Researcher: The target is a PaaI family thioesterase from Bacillales.

Target sequence: MKTDTDYLDWLKDHFESSPYWKTLGISFHSLEKGDVCVKLVVTEKVKNINNTLHGGAIVSLLDVAISSTLRSLQPELVTTVSLTTNFINPAKLGKTVYATANVVSSKSRIQYVESEVLDEDGLIIANAVGVFSLIKKKD

Starting minibinder: SDDEEDEEELKRAYEQGKRFFKQIVGEDDEDLEEDLEELWKAMKLQAKLQKRWEREAARNRGGGAFQ

Modelled complex:
């Protein structure tokens, strides 16, 4: 439907224009309802002292993959309750990394979501599971 | 025992998550009860997976990104 397409167009601009996404260099690789991929280039701004992607940037990418996936499914605001990250391989300076998320349970405002980061060759960099909350707007 | 320590750790994590969740949603009792049931289930699954990852990380010494 055109309504879903209009929302996703708005969502793309909404997230990509945010100061945090701009600071880290995060953008959408693809954005469809429930099927989201975000990307980040390992630049000097996001590297650690060993010239690999900073662990904090990896966590950020995992988190935004989850939140943008949830926001693609419904309009409610999303807040992280808990995020557990498992670091597997480093991502070297100059590489592009991609994050996706898979909603495992969504029976209430509590969302249990998996996420992973891969490099451009498909090597797994990190994965995570998170407990997220949808926030209803109340007046 | 280790099982008892794991259960106590899970309960503490749940209570912390519950306090945080209540701060952000501010919902009535009916909605909150259902959400808290799902929070407990989600945090239990998360804890189980974290234990698996800790075992896997112990086998894969020398790899991974961190900071």
């Amino acid at each position: 439907m055109k309504t879903d397409t209009d929302y996703l167009d708005w969502l793309k601009d909404h997230f990509e224009s945010s100061p945090y996404w701009k600071t880290l260099g995060i953008s959408f690789h693809s954005l469809e309802k429930g099927d989201v991929c975000v990307k980040l280039v390992v630049t000097e701004k996001v590297k650690n002292i060993n010239n690999t992607l900073h662990g904090g940037a990896i966590v950020s990418l995992l988190d935004v993959a989850i939140s943008s996936t949830l926001r693609s499914l419904q309009p409610e605001l999303v807040t992280t309750v808990s995020l557990t990250t498992n670091f597997i391989n480093p991502a070297k300076l100059g590489k592009t990394v991609y994050a996706t998320a898979n909603v495992v349970s969504s029976k209430s405002r509590i969302q249990y979501v998996e996420s992973e980061v891969l490099d451009e060759d498909g090597l797994i960099i990190a994965n995570a599971v998170g407990v997220f909350s949808l926030i209803k707007k109340k007046d | 025992s280790d099982d008892e320590e794991d259960e106590e750790e899970l309960k503490r994590a749940y209570e912390q998550g519950k306090r945080f969740f209540k701060q952000i949603v501010g919902e009535d009792d009916e909605d909150l009860e259902e959400d808290l049931e799902e929070l407990w289930k989600a945090m239990k699954l998360q804890a189980k997976l974290q234990k698996r990852w800790e075992r896997e990380a112990a086998r894969n010494r020398g790899g991974g990104a961190f900071q």

All structures and outcomes here are computed predictions, and no affinity has been measured.

The first design mutates binder Phe20 to Ile. This phenylalanine, in the first helix, rests against target Val81. What happens?

Modeller: Predicted binding is much weaker, and the binder has no reliable placement. The shorter, branched isoleucine probably cannot cover the target's strand as the flat ring does. The starting sequence remains the working design.

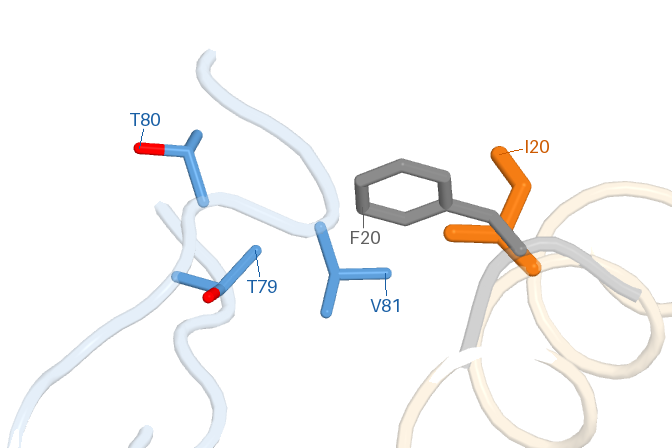
Binder Phe20 to Ile near target Thr79, Thr80 and Val81, with the old side chain gray, the new one orange and target residues blue. Only one of the repeated predictions is pictured each time, with dashes for its possible hydrogen bonds; a bond that most other predictions lack is treated as absent in the text.

Researcher: What about Ile24 to Leu, Glu34 to Ile and Met43 to Arg? Ile24 touches target Thr79, while Glu34 and Met43, in the second helix, only graze target Lys107 and Val131 respectively.

Modeller: The combination is predicted to be severely damaging and is dropped. With no dependable complex to inspect, the blame cannot be assigned to one mutation.

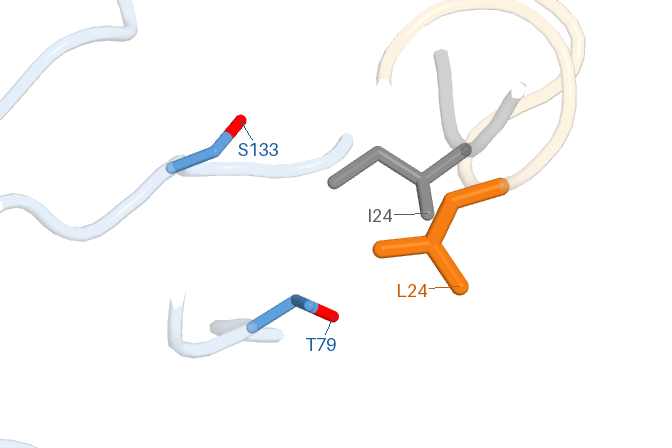
Ile24 to Leu, overlaid on the earlier pose, near target Thr79 and Ser133.

Researcher: Next, Ile24 to Leu comes with Asp31 to Gln and Gln46 to Glu. Asp31 forms a salt bridge with target Lys136. Gln46 hydrogen-bonds to target Ser82, Thr84 and the Val129 backbone, and lies against the latter two residues.

Modeller: Predicted binding is stronger, and this becomes the working design. Leu24 reaches target Ile135 as well as Thr79, and Gln31 gives up the salt bridge to lie along target Arg109. Glu46 retains its contacts except the backbone hydrogen bond. The extra hydrophobic contact may help, though no mutation is isolated. Since Leu24 fits here, the previous loss more likely involves Ile34 or Arg43.

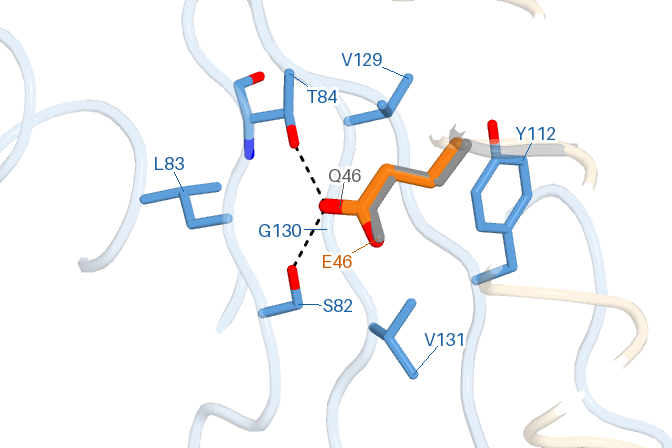
Gln46 to Glu near target Ser82, Thr84 and Val129.

Researcher: Binder Phe66, in the tail, has no lasting contact with the target. How does Phe66 to Tyr fare?

Modeller: It is predicted to be tolerated, with essentially no change, and is not carried forward. Tyr66 touches target Pro90, but a contact from a presumably mobile tail seems to add little.

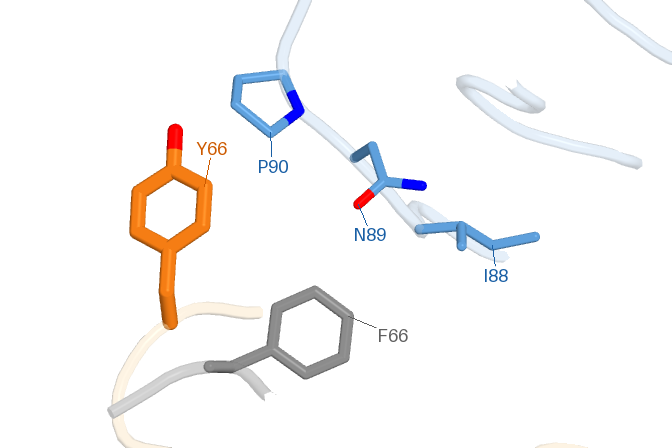
Phe66 to Tyr near target Ile88, Asn89 and Pro90.

Researcher: And Phe20 to Tyr, Leu45 to Phe and Phe66 to Trp? Phe20 now touches target Thr79 and Val81, Leu45 meets target Tyr112, and Phe66 has no steady partner.

Modeller: Together they are predicted to weaken binding greatly, so the working design stands. No clear binding arrangement emerges. A buried hydroxyl at 20 or a bulky ring at 45 could be responsible, but the effects cannot be separated.

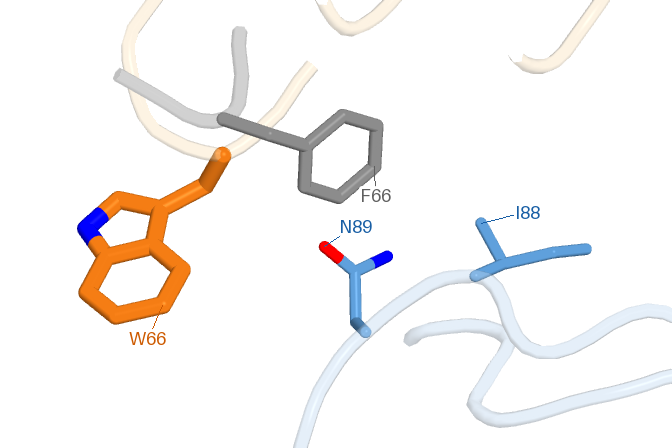
Phe66 to Trp, overlaid on the earlier pose, near target Ile88 and Asn89.

Researcher: Leu39, in the binder's second helix, sits against target Ile110. What does Leu39 to Ile do?

Modeller: Predicted binding is far weaker, the complex becomes uncertain, and Leu39 stays. Isoleucine is equally large but branches nearer the backbone, which may spoil a close fit and suits a helix less well. Hydrophobicity alone appears insufficient.

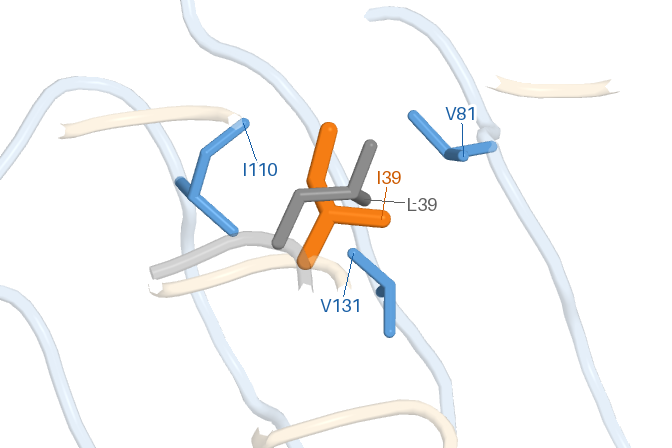
Leu39 to Ile near target Val81, Ile110 and Val131.

Researcher: A turn further along, binder Ala42 contacts target Tyr112 and Val131. What about Ala42 to Lys?

Modeller: That mutation is predicted to be highly damaging and is discarded. The binder finds no convincing position. Alanine probably lets the helix lie close to the sheet, leaving little room for a long side chain and little water for its charge.

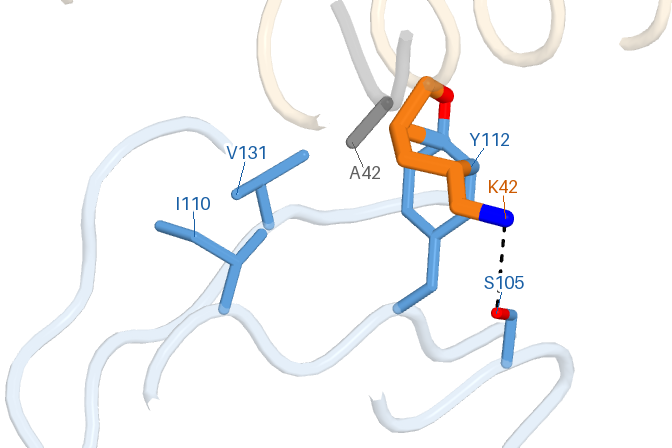
Ala42 to Lys near target Ile110, Tyr112 and Val131.

Researcher: Another design combines Asp29 to Ile, Leu45 to Thr and Leu49 to Tyr. Asp29, in the loop between the helices, has a salt bridge to target Arg109. Leu45 touches target Tyr112, and Leu49 target Val129.

Modeller: Much weaker binding is predicted, and none of these is kept. The pose is unreliable. Removing a charge pair while reshaping hydrophobic contacts offers several possible causes.

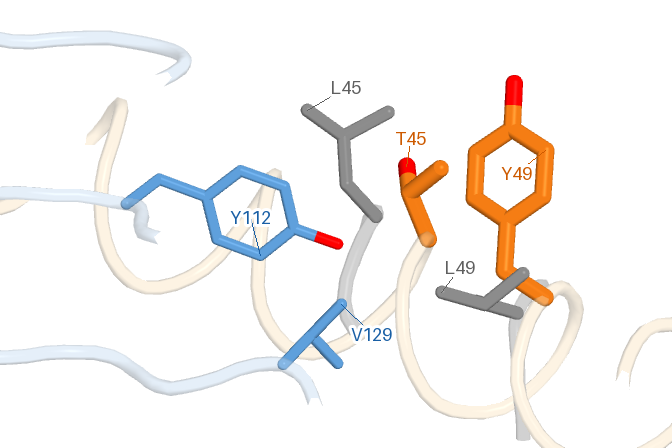
Leu49 to Tyr and Leu45 to Thr, overlaid on the earlier pose, near target Tyr112 and Val129.

Researcher: What of Phe20 to Met, Glu46 to Ser and Phe66 to Leu? Phe20 covers target Thr79 and Val81, Glu46 hydrogen-bonds to target Ser82 and Thr84 and touches Val129, and Phe66 remains unengaged.

Modeller: This set is predicted to weaken binding sharply and is set aside. No trustworthy complex forms. Serine may be too short to reach the target's hydroxyls, and methionine lacks the ring, but either explanation is tentative.

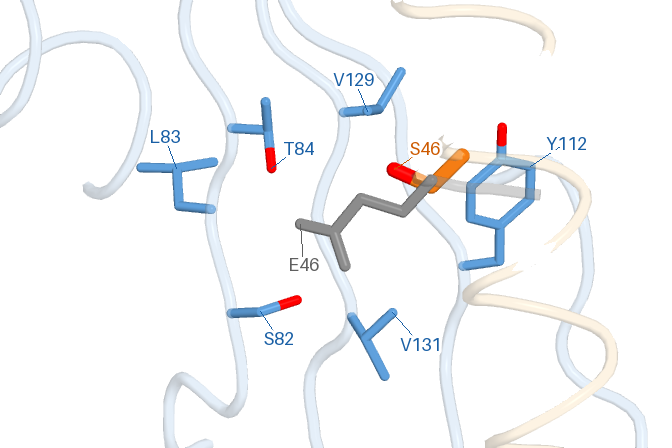
Glu46 to Ser near target Ser82, Thr84 and Val129.

Researcher: Binder Gln50 lies against target Thr84. How does Gln50 to Ile compare?

Modeller: Predicted binding is weaker, so the working design is unchanged. Ile50 still touches Thr84, but binder Glu46 loses both its hydrogen bond and its packing with that residue. A branched side chain one turn away may disturb this polar contact.

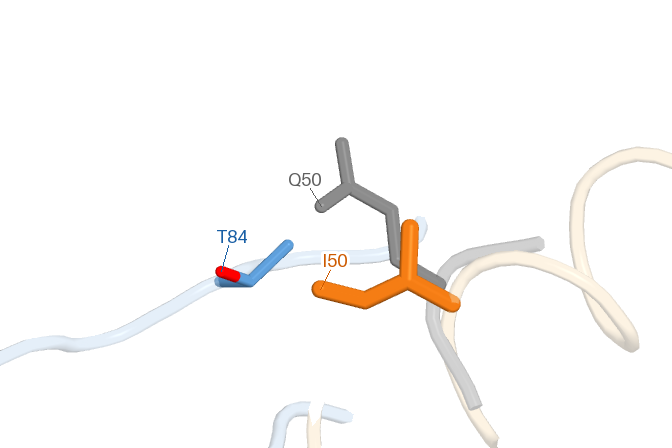
Gln50 to Ile beside target Thr84.

Researcher: Suppose Glu46 to Gln restores the original residue. The glutamate bonds to target Ser82 and Thr84 and leans on Thr84 and Val129.

Modeller: The reversal is predicted to be tolerated, with binding about the same, and Glu46 stays. Gln46 keeps those contacts and regains the Val129 backbone bond, while binder Gln31 gains a hydrogen bond to target Arg109. Reach and hydrogen bonding seem to matter more at 46 than charge, which suggests the earlier gain comes from Leu24, Gln31 or both.

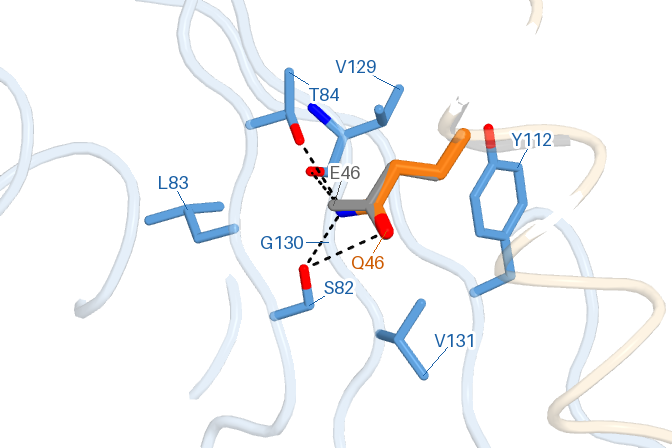
Glu46 to Gln near target Ser82, Thr84 and Val129.

Researcher: What about Leu49 to Tyr alone, replacing the leucine against target Val129?

Modeller: It is predicted to weaken binding and is not retained. Tyr49 hydrogen-bonds to target Asn127 and touches Ala128 and Val129, and the backbone of binder Leu45 bonds to target Tyr112. However, binder Trp53 loses contact with target Thr84, Ala128 and Val129. The tyrosine apparently crowds out a more valuable neighbour.

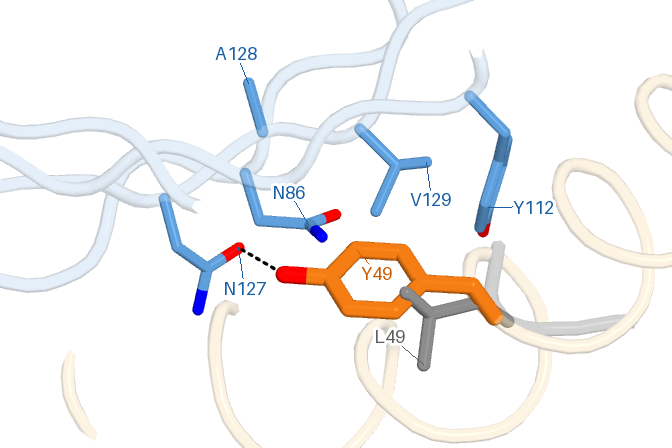
Leu49 to Tyr near target Tyr112, Asn127, Ala128 and Val129.

Researcher: Now Asp29 to Gln, Leu39 to Glu and Glu46 to Ile. Asp29 pairs with target Arg109, Leu39 meets target Ile110, and Glu46 bonds to target Ser82 and Thr84.

Modeller: Predicted binding is far weaker, without a credible pose, and the working design holds. Each mutation could be costly: one removes a salt bridge, another puts charge against a hydrophobic residue, and the third removes side-chain hydrogen bonding. Their shares are unknown.

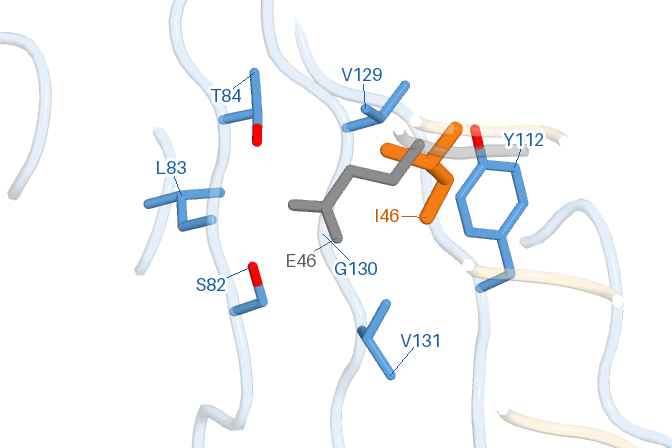
Glu46 to Ile, overlaid on the earlier pose, near target Ser82, Thr84 and Val129.

Researcher: What happens with Gln50 to Lys, at the binder position touching target Thr84?

Modeller: This is predicted to be advantageous, and Lys50 joins the working design. It touches Thr84 just as glutamine does, so its contacts do not explain the gain. A flexible, positive side chain might steady nearby binder Glu46, but that is conjecture.

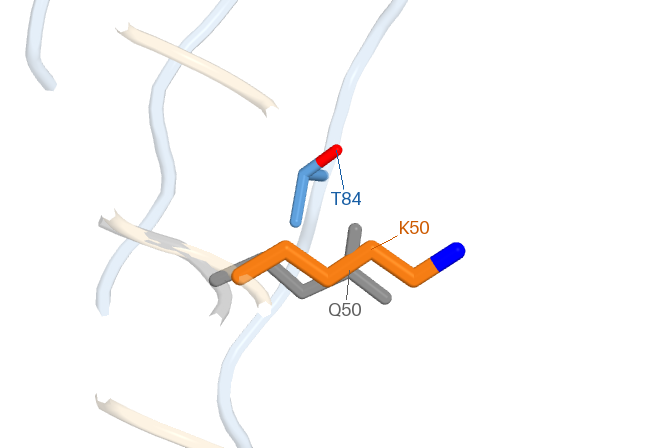
Gln50 to Lys beside target Thr84.

Researcher: Then come Asp35 to Gly, Glu46 to Leu and Lys50 to Arg. Asp35, in the second helix, bonds to target Ser108 and the Arg109 backbone and forms a salt bridge with Arg109. Glu46 bonds to target Ser82 and Thr84, now including the Thr84 backbone, and Lys50 touches Thr84.

Modeller: The predicted effect is severely damaging, so all are dropped. The binder's placement is unresolved. Glycine and leucine cannot supply those polar side-chain contacts, a plausible cause, and Arg50 cannot be judged separately.

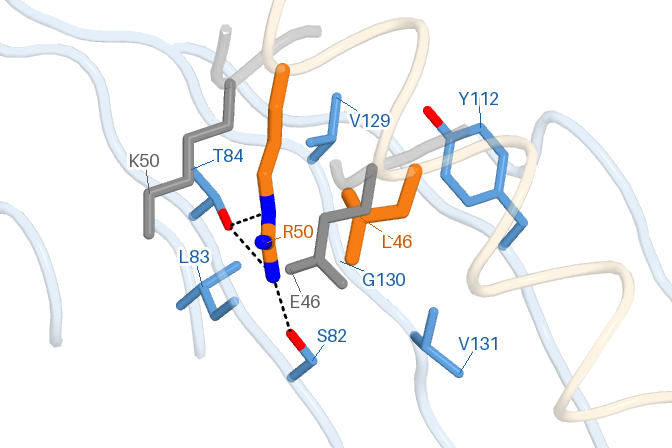
Glu46 to Leu and Lys50 to Arg near target Ser82, Thr84 and Val129.

Researcher: And Asp35 to Lys alone, where the aspartate engages target Ser108 and Arg109?

Modeller: Binding is predicted to be much weaker, and Asp35 stays. No well-defined complex remains. Lysine cannot accept the hydrogen bonds and brings positive charge toward Arg109, so this target loop probably needs an acidic partner.

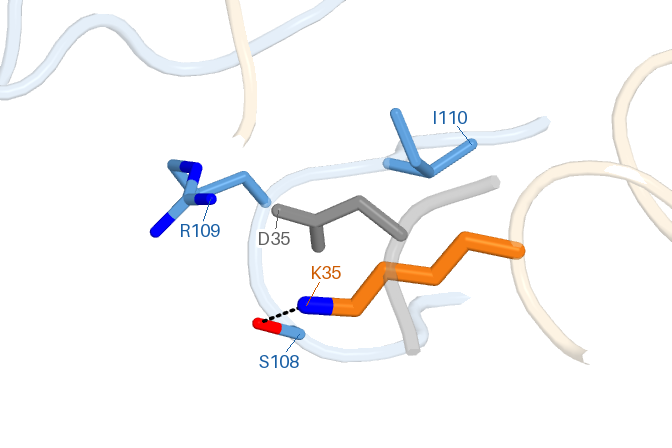
Asp35 to Lys near target Ser108, Arg109 and Ile110.

Researcher: How about Leu49 to Val, again replacing the leucine against target Val129?

Modeller: The mutation is predicted to strengthen binding and enters the working design. Val49 keeps the same partner, so its contacts offer no direct explanation. Considering the tyrosine result, a smaller side chain may leave binder Trp53 more room to settle.

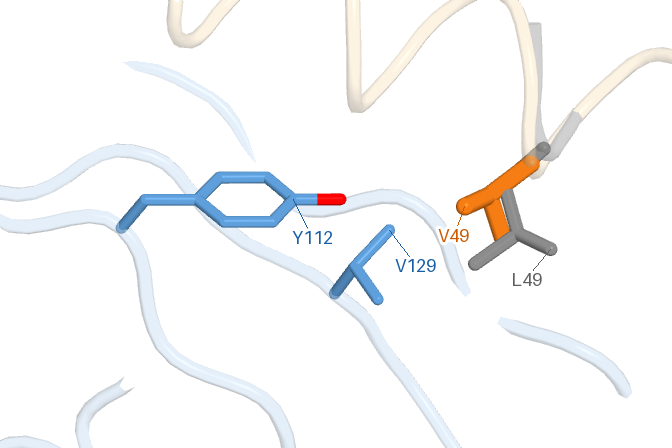
Leu49 to Val near target Tyr112 and Val129.

Researcher: Which design is best overall?

Modeller: The one carrying Ile24 to Leu, Asp31 to Gln, Gln46 to Glu, Leu49 to Val and Gln50 to Lys. Its predicted binding is much stronger than the starting design's, and its interface is modelled with confidence.

Final sequence: SDDEEDEEELKRAYEQGKRFFKQLVGEDDEQLEEDLEELWKAMKLEAKVKKRWEREAARNRGGGAFQ

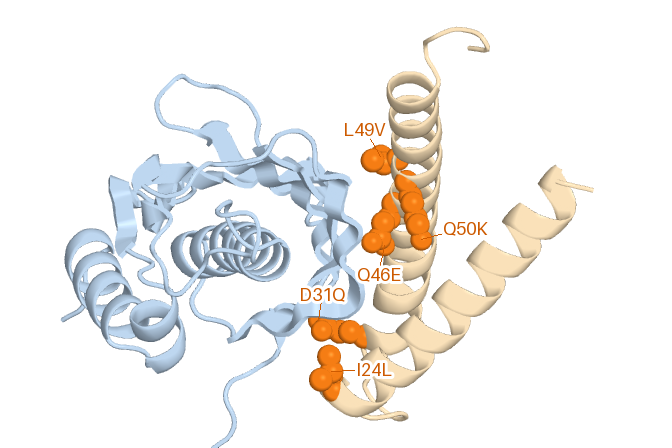
The final complex, with the target pale blue, the binder pale orange and side chains that differ from the start as orange spheres.

Researcher: What does this target want from a binder?

Modeller: The predictions favor closely fitted hydrophobic side chains across its sheet. These include binder Phe20 over target Thr79 and Val81, Leu24 by target Thr79 and Ile135, Leu39 against target Ile110, and a small Ala42 against target Tyr112 and Val131. A compact Val49 suits target Val129, beside binder Trp53, which spans target Thr84 to Asn86 and Asn127 to Val129. Binder Phe21, Val25, Glu38, Leu45 and Trp53 all make contacts, though none is mutated alone.

Among polar contacts, they favor acidic Asp35 at target Ser108 and Arg109, with binder Asp29 and Gln31 also meeting that arginine. Glu or Gln at binder position 46 suits target Ser82 and Thr84, with Lys preferred at 50. They disfavor isoleucine at binder positions 20, 39 and 50, lysine at 35 or 42, and a bulky ring at 49, where new contacts come at the expense of Trp53.